User: A tyrosine on one of the target's helices lines the site, beside a strand bearing two isoleucines. The target is a putative Se/S carrier protein-like domain-containing protein from Clostridiaceae, and the binder is a nanobody, numbered sequentially rather than by an antibody scheme.

Target: MKNMPEEESYYIAVFESKNHALQTYQHLEGLNLQQFQIIATPCKIKAGCSYSIRFDALEDLDVLIRETKRVHKKIASVYYVERTNRIRSFKKIKII

Starting nanobody: EVQLQASGGGLVQAGGSLRLSCAASGRTFNIQTMAWFRQAPGKEREFVTAISKSGGSTSYTDSVKGRFTISRDNAKNTVYLEMNSLKPEDTAVYYCATSNIRDVPDWSDEGDYFYWGQGTQVTVSS

In silico complex, binder last:
């Protein structure tokens, strides 16, 4: 039976701490911004192993940066994630 | 913003069966993992079982494997715990819990669960 995702791409924002990610996520949830999901940070990412925020469209990065600043938190890094044939790759993205 | 209502507890003889239910309401579309924890008198709360959003993955603590079955009905936002071959050591308050976190490698850490029900008492007499 198939149903394996063949390709998947998305973004994750990694925060300085688990608490920063959680507080930012709670703020986004309170604004009903459903495009943002909280995830366990993938262990292969250099920035840490805690919580991160996932989103699927690059244009939502501007929203995330704005709302993170409003709650006085800081995004440490953002990664573009691609999964092909069950292999995930991570590419760090410059935040301007 | 998610409310959980557990039910189905009661008093049962050893070897008996019970079925617990836990209905979620509120912002349920973000729920990923649903789980059951339990707390016996004088003991710390412990993980019992959890089920993925799709229902395709489950986890059980060793002491309940083969006796307990978790299931969920996403149309009703409800998780169930079918408990068979009950033993006096299963006596506890049973709590349902949910998490919005995706891709959690270990479902047994209660710190990863955002919302908790008030619990339902299960008492197994010998």
């Amino acid at each position: 039976m198939k149903n394996m995702p063949e390709e998947e791409s998305y973004y994750i924002a990694v925060f300085e701490s688990k608490n920063h990610a959680l507080q930012t996520y709670q703020h986004l949830e309170g604004l009903n911004l459903q495009q943002f999901q909280i995830i366990a940070t993938p262990c292969k990412i250099k920035a840490g192993c805690s919580y991160s925020i996932r989103f699927d469209a690059l244009e939502d990065l501007d929203v995330l940066i704005r709302e993170t600043k409003r709650v006085h938190k800081k995004i440490a890094s953002v990664y573009y994630v691609e999964r092909t044939n069950r292999i995930r790759s991570f590419k760090k993205i410059k935040i301007i | 913003e998610v409310q959980l209502q557990a039910s189905g507890g009661g008093l049962v003889q050893a070897g008996g069966s019970l079925r617990l239910s836990c209905a979620a309401s509120g912002r349920t579309f973000n729920i990923q993992t649903m789980a059951w924890f339990r707390q016996a008198p004088g003991k710390e709360r412990e993980f019992v079982t959890a089920i993925s959003k799709s229902g395709g993955s489950t986890s059980y603590t060793d002491s309940v494997k083969g006796r307990f079955t978790i299931s969920r009905d996403n149309a009703k936002n409800t998780v169930y715990l079918e408990m068979n071959s009950l033993k006096p050591e299963d006596t506890a308050v049973y709590y349902c819990a949910t998490s919005n976190i995706r891709d959690v490698p270990d479902w047994s850490d209660e710190g990863d669960y955002f919302y908790w029900g008030q619990g339902t008492q299960v008492t197994v007499s010998s």

How do they meet?

Reply: All structures and binding effects here are inferred by computation, not observed. The nanobody's CDR3 loop lies along the target strand from Gln37 to Ala40 and reaches the helical residues Lys18, Leu22, Tyr25 and Glu29. CDR1 sits near target Glu29 and Gln34. Each trial is compared with the parent, the best design so far.

User: What does Arg102Leu do? This CDR3 arginine hydrogen-bonds to target Gln37, packs against Gln37 and Ile39, and forms backbone hydrogen bonds with Ile38 and Ala40.

Reply: It is predicted to weaken binding. Leucine keeps the packing and backbone bonds but loses the Gln37 hydrogen bond. In this parent, that loss may outweigh removing a positive charge near target Arg54.

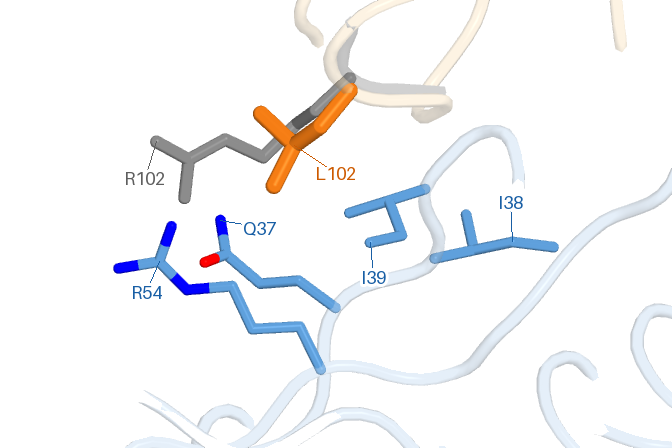
Arg102Leu near target Gln37, Ile38, Ile39 and Arg54, with the old side chain gray, the new one orange and target residues blue. The close-ups each come from a single predicted structure, whose polar contacts are dashed; some don't hold up in repeat predictions, and the text doesn't count them.

User: And Arg27Phe/Asn30Gly, in CDR1? Arg27 hydrogen-bonds to target Asn32 and the Glu29 backbone, while Asn30 grazes target Tyr25 and Glu29.

Reply: Predicted affinity is lower, and the binder has no reliable placement. Phenylalanine cannot make arginine's hydrogen bonds and glycine may loosen the loop, but their effects cannot be separated.

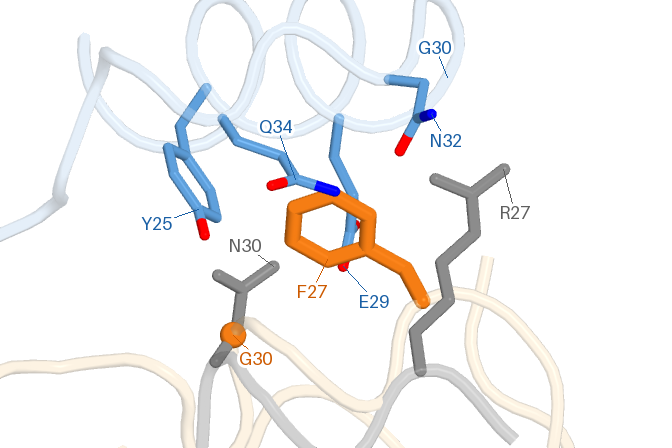
Arg27Phe/Asn30Gly near target Tyr25, Glu29, Gly30, Asn32 and Gln34.

User: Arg27Leu/Ile101Pro replaces that arginine along with a CDR3 isoleucine that rests against target Ile38, Ile39, Ala40 and Tyr51. What happens?

Reply: The pair is predicted to be very harmful, leaving the binding mode uncertain. Proline could distort the backbone beside the target strand, though losing arginine's hydrogen bonds may also contribute.

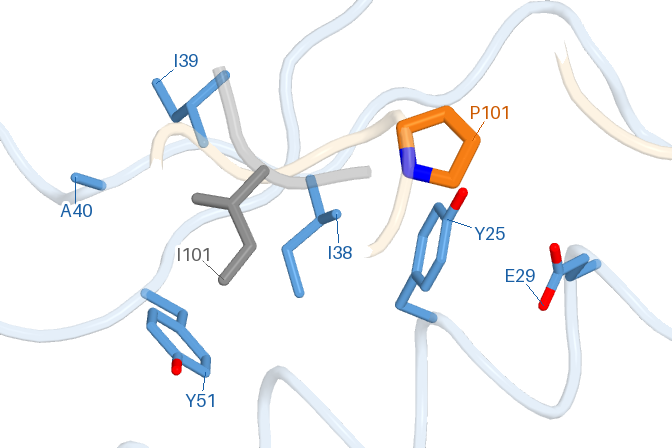
Ile101Pro, laid onto the parent's pose, near target Tyr25, Glu29, Ile38, Ile39, Ala40 and Tyr51.

User: What about Asn30Tyr/Asp112Glu? Asn30 has only its light contacts, while CDR3's Asp112 forms a salt bridge with target Lys18 and a hydrogen bond with Tyr51.

Reply: Together they are predicted to weaken binding. Tyr30 packs against target Glu29, Asn32 and Gln34, and hydrogen-bonds to Asn32 and the Leu33 backbone. Glu112 keeps the Tyr51 bond but loses the salt bridge. Target Ala40 gains contact with binder Pro105 but loses Ile101's packing and Arg102's backbone bond. The longer acid may fit poorly, although either change could shift the loop.

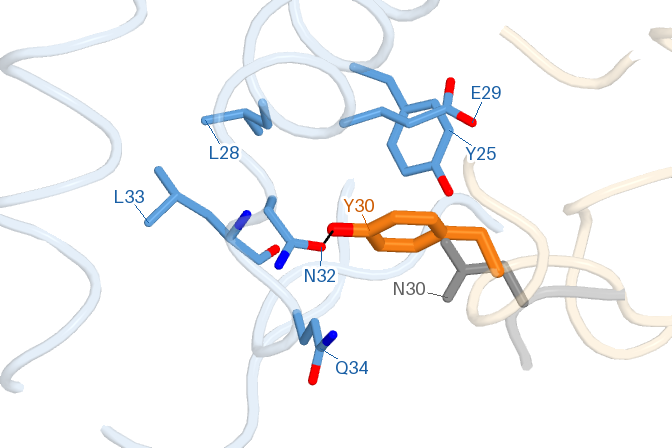
Asn30Tyr near target Tyr25, Leu28, Glu29, Asn32, Leu33 and Gln34.

User: How does Asp112Asn fare, at that same partner of target Lys18 and Tyr51?

Reply: Predicted affinity is much lower, with no dependable pose. Asparagine is about the same size but neutral, which suggests that the charge facing Lys18 matters.

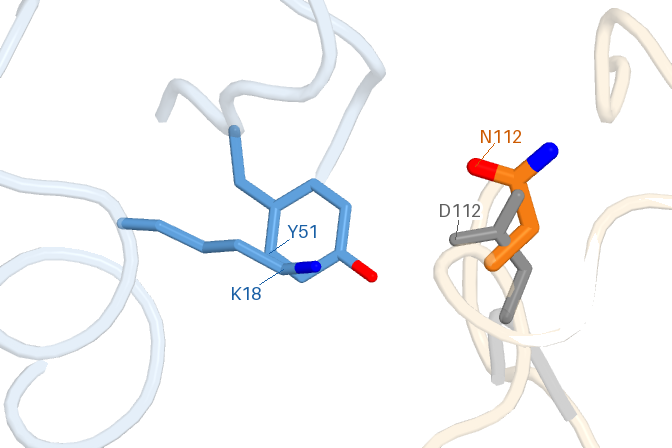
Asp112Asn near target Lys18 and Tyr51.

User: Arg102Lys returns to the arginine lying over target Gln37 and Ile39. What follows?

Reply: The change is predicted to be harmful. Lysine keeps the backbone bonds and Gln37 packing, but loses the Gln37 hydrogen bond and Ile39 contact, while binder Ile101 leaves target Ala40. Positive charge alone apparently cannot stand in for arginine's broad, hydrogen-bonding tip.

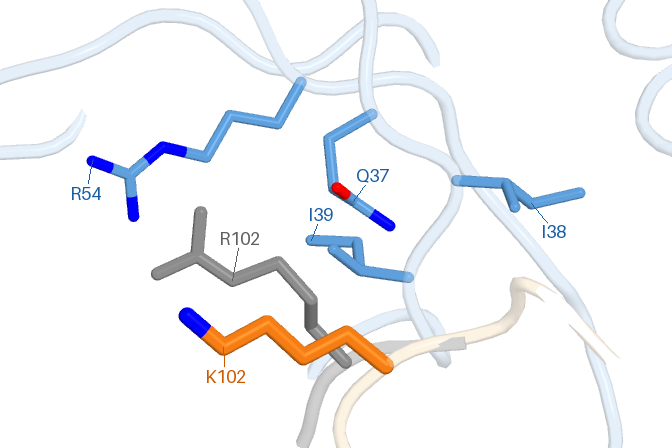
Arg102Lys near target Gln37, Ile38, Ile39 and Arg54.

User: And Arg27Gly/Phe114Tyr? Arg27 bonds to target Glu29 and Asn32, and CDR3's Phe114 packs against target Leu22 and Ile38.

Reply: This is predicted to weaken binding greatly, and no convincing pose emerges. Glycine removes a hydrogen-bonding side chain, while tyrosine brings a hydroxyl to a hydrophobic patch. Either could be responsible.

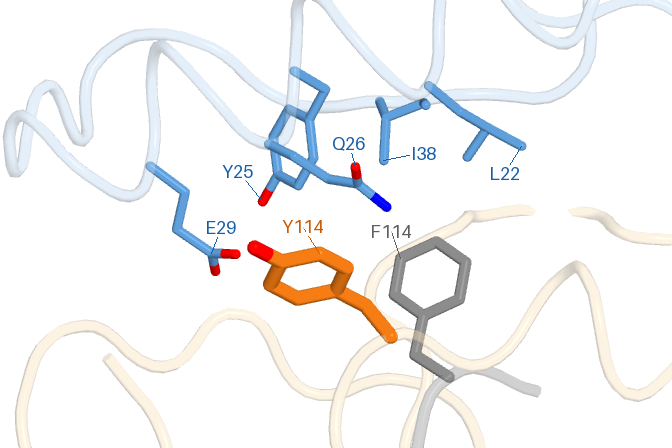
Phe114Tyr near target Leu22, Tyr25, Gln26, Glu29 and Ile38.

User: What does Ile101Val do, where isoleucine meets target Ile38, Ile39, Ala40 and Tyr51?

Reply: It is predicted to be helpful, and this design becomes the parent. Valine touches the same residues with one carbon fewer. Perhaps it fits a tight space more easily, but the contacts do not reveal why.

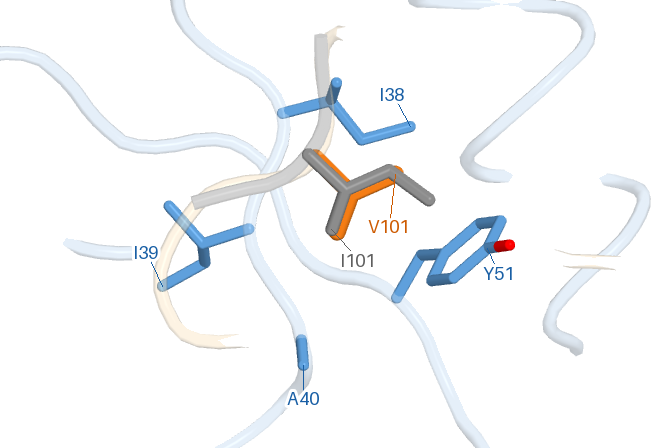
Ile101Val near target Ile38, Ile39, Ala40 and Tyr51.

User: How about Phe29Ser? This CDR1 phenylalanine leans on Gln34, in a target loop.

Reply: Predicted affinity is lower. Serine makes no lasting target contact, and binder Asn30 loses a hydrogen bond it makes to target Tyr25 in the parent. Binder Arg102 also moves away from target Arg54. The ring may help hold CDR1 in position.

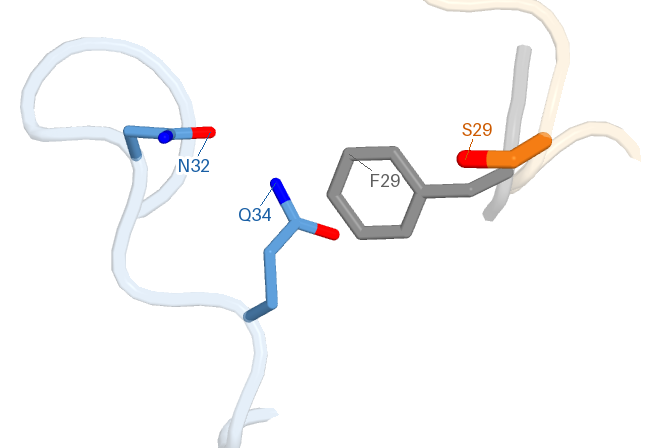
Phe29Ser near target Asn32 and Gln34.

User: What about Asn100Phe? This CDR3 asparagine hydrogen-bonds to target Tyr25 and Glu29, and also packs against Tyr25.

Reply: It is predicted to be very harmful. Phenylalanine packs against both residues but hydrogen-bonds to neither, and binder Phe114 loses contact with target Ile38. This spot seems to need a small polar group more than extra hydrophobic surface.

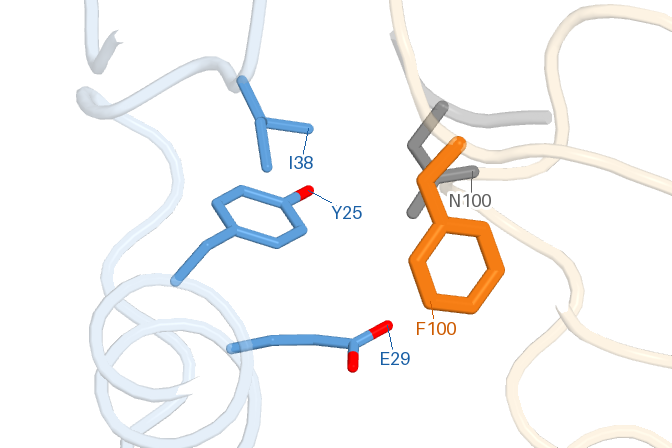
Asn100Phe near target Tyr25, Glu29 and Ile38.

User: Asp103Tyr alters a CDR3 residue that only brushes target Ala40. What is the result?

Reply: Predicted affinity is far lower, and the binder's placement is uncertain. So slight a contact does not explain this. Aspartate may support the loop's shape or suit the basic target residues in the area.

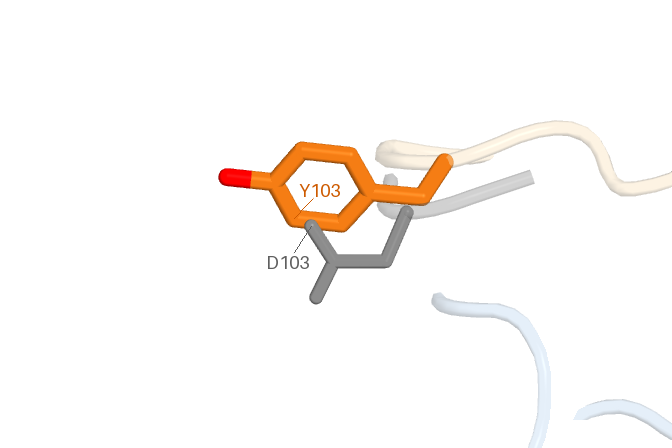
Asp103Tyr, with no target residue close enough to be drawn.

User: And Pro105Phe, further along CDR3, where proline also just skims target Ala40?

Reply: That is predicted to weaken binding sharply, with no trustworthy pose. Proline restricts the backbone, so its role may be to shape the loop, something a bulky phenylalanine would do poorly.

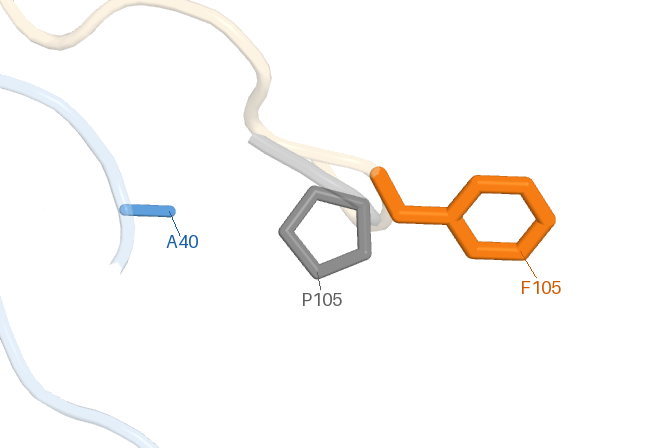
Pro105Phe near target Ala40.

User: What happens with Asn100Gln/Phe114Tyr? Asn100 bonds to target Tyr25 and Glu29, and in this parent Phe114 touches target Leu22, Tyr25, Ile38 and Tyr51.

Reply: The combination is predicted to be very harmful. Gln100 still packs against Tyr25 but loses both hydrogen bonds. Tyr114 keeps Leu22 and Tyr51, adding a hydrogen bond to the latter, but leaves Tyr25 and Ile38. Binder Val101 also loses target Ala40. Both larger side chains may disturb a close fit, and neither can be singled out.

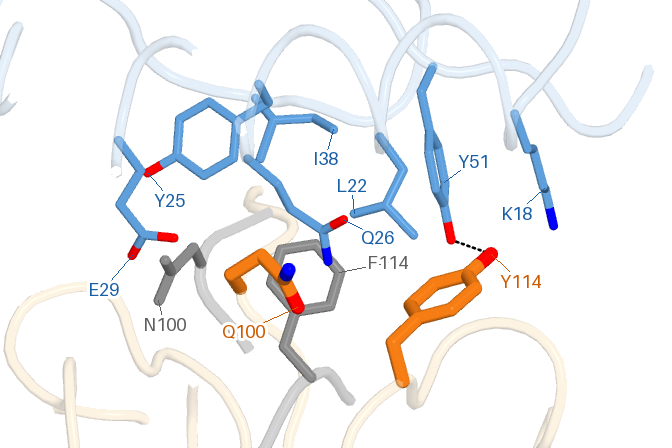
Asn100Gln/Phe114Tyr near target Lys18, Leu22, Tyr25, Gln26, Glu29, Ile38 and Tyr51.

User: What does Arg102Leu do in the present parent? Arginine still hydrogen-bonds to target Gln37 and lies over Ile39, close to Arg54.

Reply: Here it is predicted to strengthen binding, and it is carried forward. Leucine again trades the Gln37 hydrogen bond for removal of the charge near Arg54, keeping the packing and backbone bonds. This time binder Asp103 also packs against target Ile39 and forms a salt bridge with Arg88. The two parents differ only at position 101, so valine may let the loop settle into these contacts.

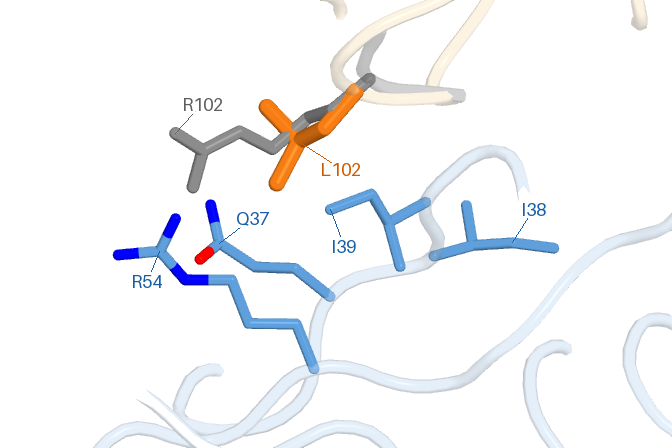
Arg102Leu near target Gln37, Ile38, Ile39 and Arg54.

User: And Asn100Tyr/Phe114Met? Asn100 retains its bonds to target Tyr25 and Glu29, while Phe114 sits against target Leu22, Ile38 and Tyr51.

Reply: Predicted affinity is much lower, without a well-defined pose. Tyrosine may be too large for asparagine's place, and flexible methionine may replace a flat ring poorly. Their shares are unknown.

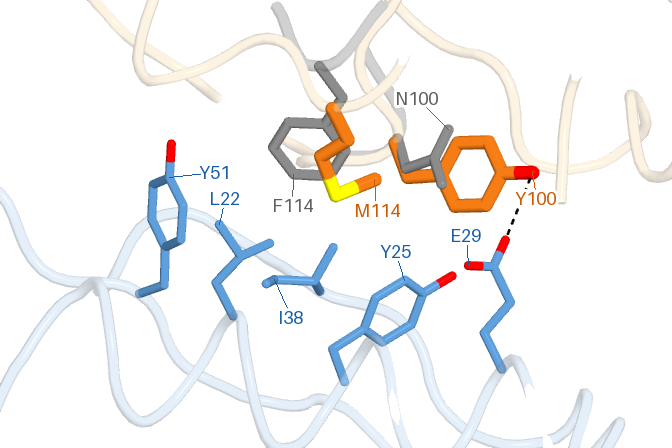
Asn100Tyr/Phe114Met near target Leu22, Tyr25, Glu29, Ile38 and Tyr51.

User: How does Val101His fare, with valine tucked against target Ile38, Ile39, Ala40 and Tyr51?

Reply: The change is predicted to be very harmful, and the pose becomes unreliable. A larger, polar ring probably does not suit this snug, mostly hydrophobic spot.

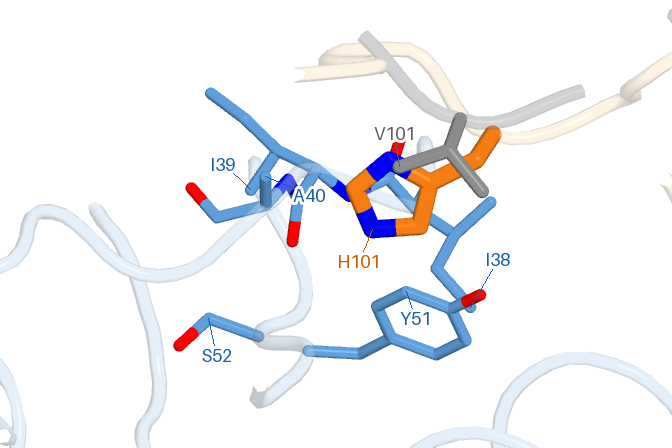
Val101His, laid onto the parent's pose, near target Ile38, Ile39, Ala40, Tyr51 and Ser52.

User: What about Val104Leu/Tyr115Asp, both in CDR3? Val104 grazes target Ala40, and Tyr115 grazes target Glu29.

Reply: Predicted affinity is higher, making this the new parent. Leu104 still only brushes Ala40, Asp115 has no persistent target contact, and binder Gly111 loses a backbone hydrogen bond to target Tyr51. The contacts do not explain the gain, and neither change can be credited alone.

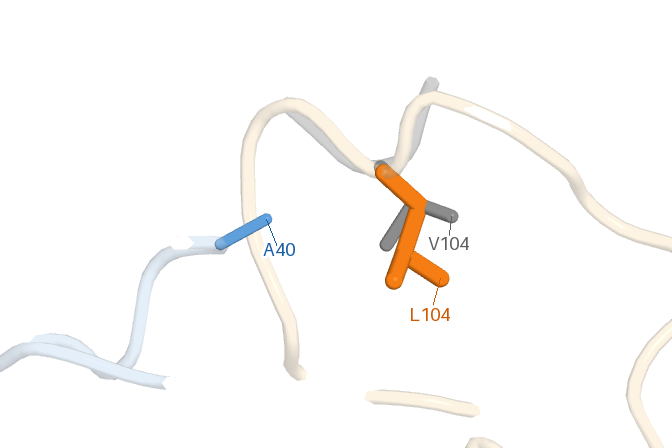
Val104Leu near target Ala40.

User: And Leu102Lys? Leucine packs against target Gln37 and Ile39, with its backbone bonded to Ile38 and Ala40.

Reply: It is predicted to weaken binding. Lysine keeps those contacts, and binder Asn30 gains a hydrogen bond to target Tyr25, but binder Asp103 loses both Ile39 and the Arg88 salt bridge. Restoring a positive charge near the target's arginines may disrupt that arrangement.

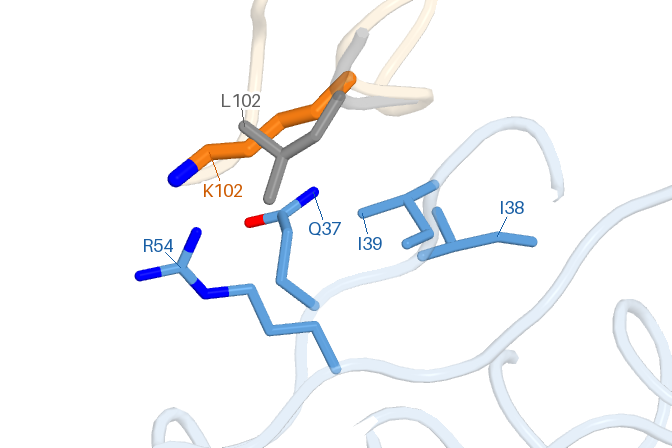
Leu102Lys near target Gln37, Ile38, Ile39 and Arg54.

User: Which design is best overall?

Reply: The one carrying Ile101Val/Arg102Leu/Val104Leu/Tyr115Asp. Its predicted affinity is far higher than the starting nanobody's, and its interface is modelled with confidence.

Final nanobody: EVQLQASGGGLVQAGGSLRLSCAASGRTFNIQTMAWFRQAPGKEREFVTAISKSGGSTSYTDSVKGRFTISRDNAKNTVYLEMNSLKPEDTAVYYCATSNVLDLPDWSDEGDYFDWGQGTQVTVSS

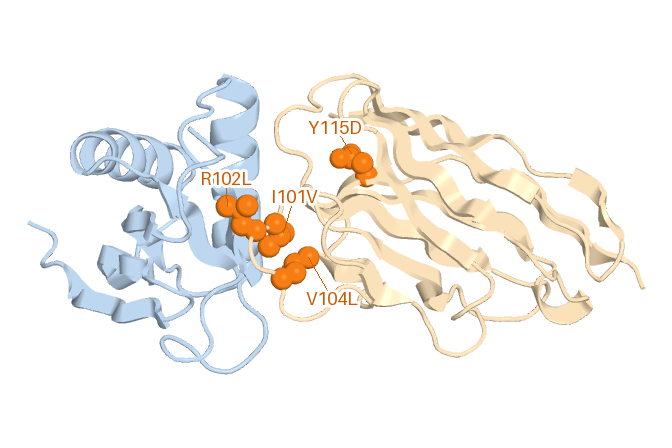
The whole final complex, with the target pale blue, the binder pale orange and side chains that differ from the start as orange spheres.

User: What does this target want from a binder?

Reply: The predictions favor a closely fitting CDR3 whose backbone at position 102 pairs with target Ile38 and Ala40. Beside it, they favor a small hydrophobic valine at 101 and, with that valine present, leucine at 102. Binder Phe114 supplies a nonpolar ring against target Leu22, Ile38 and Tyr51.

Polar contacts surround this packing: binder Asn100 hydrogen-bonds to target Tyr25 and Glu29, binder Asp112 pairs with target Lys18 and Tyr51, and binder Asp103 with target Arg88. In CDR1, Arg27 bonds to the target's Glu29 backbone, though it is only ever changed alongside another residue. The predictions also favor keeping binder Phe29 and Pro105, and adding Leu104 and Asp115 as a pair.

They argue against aromatic rings at binder positions 100, 101, 103 and 105, lysine at 102, and loss of the charge at 112. Even a residue with little target contact can matter, and a change's predicted effect can reverse when its neighbor changes.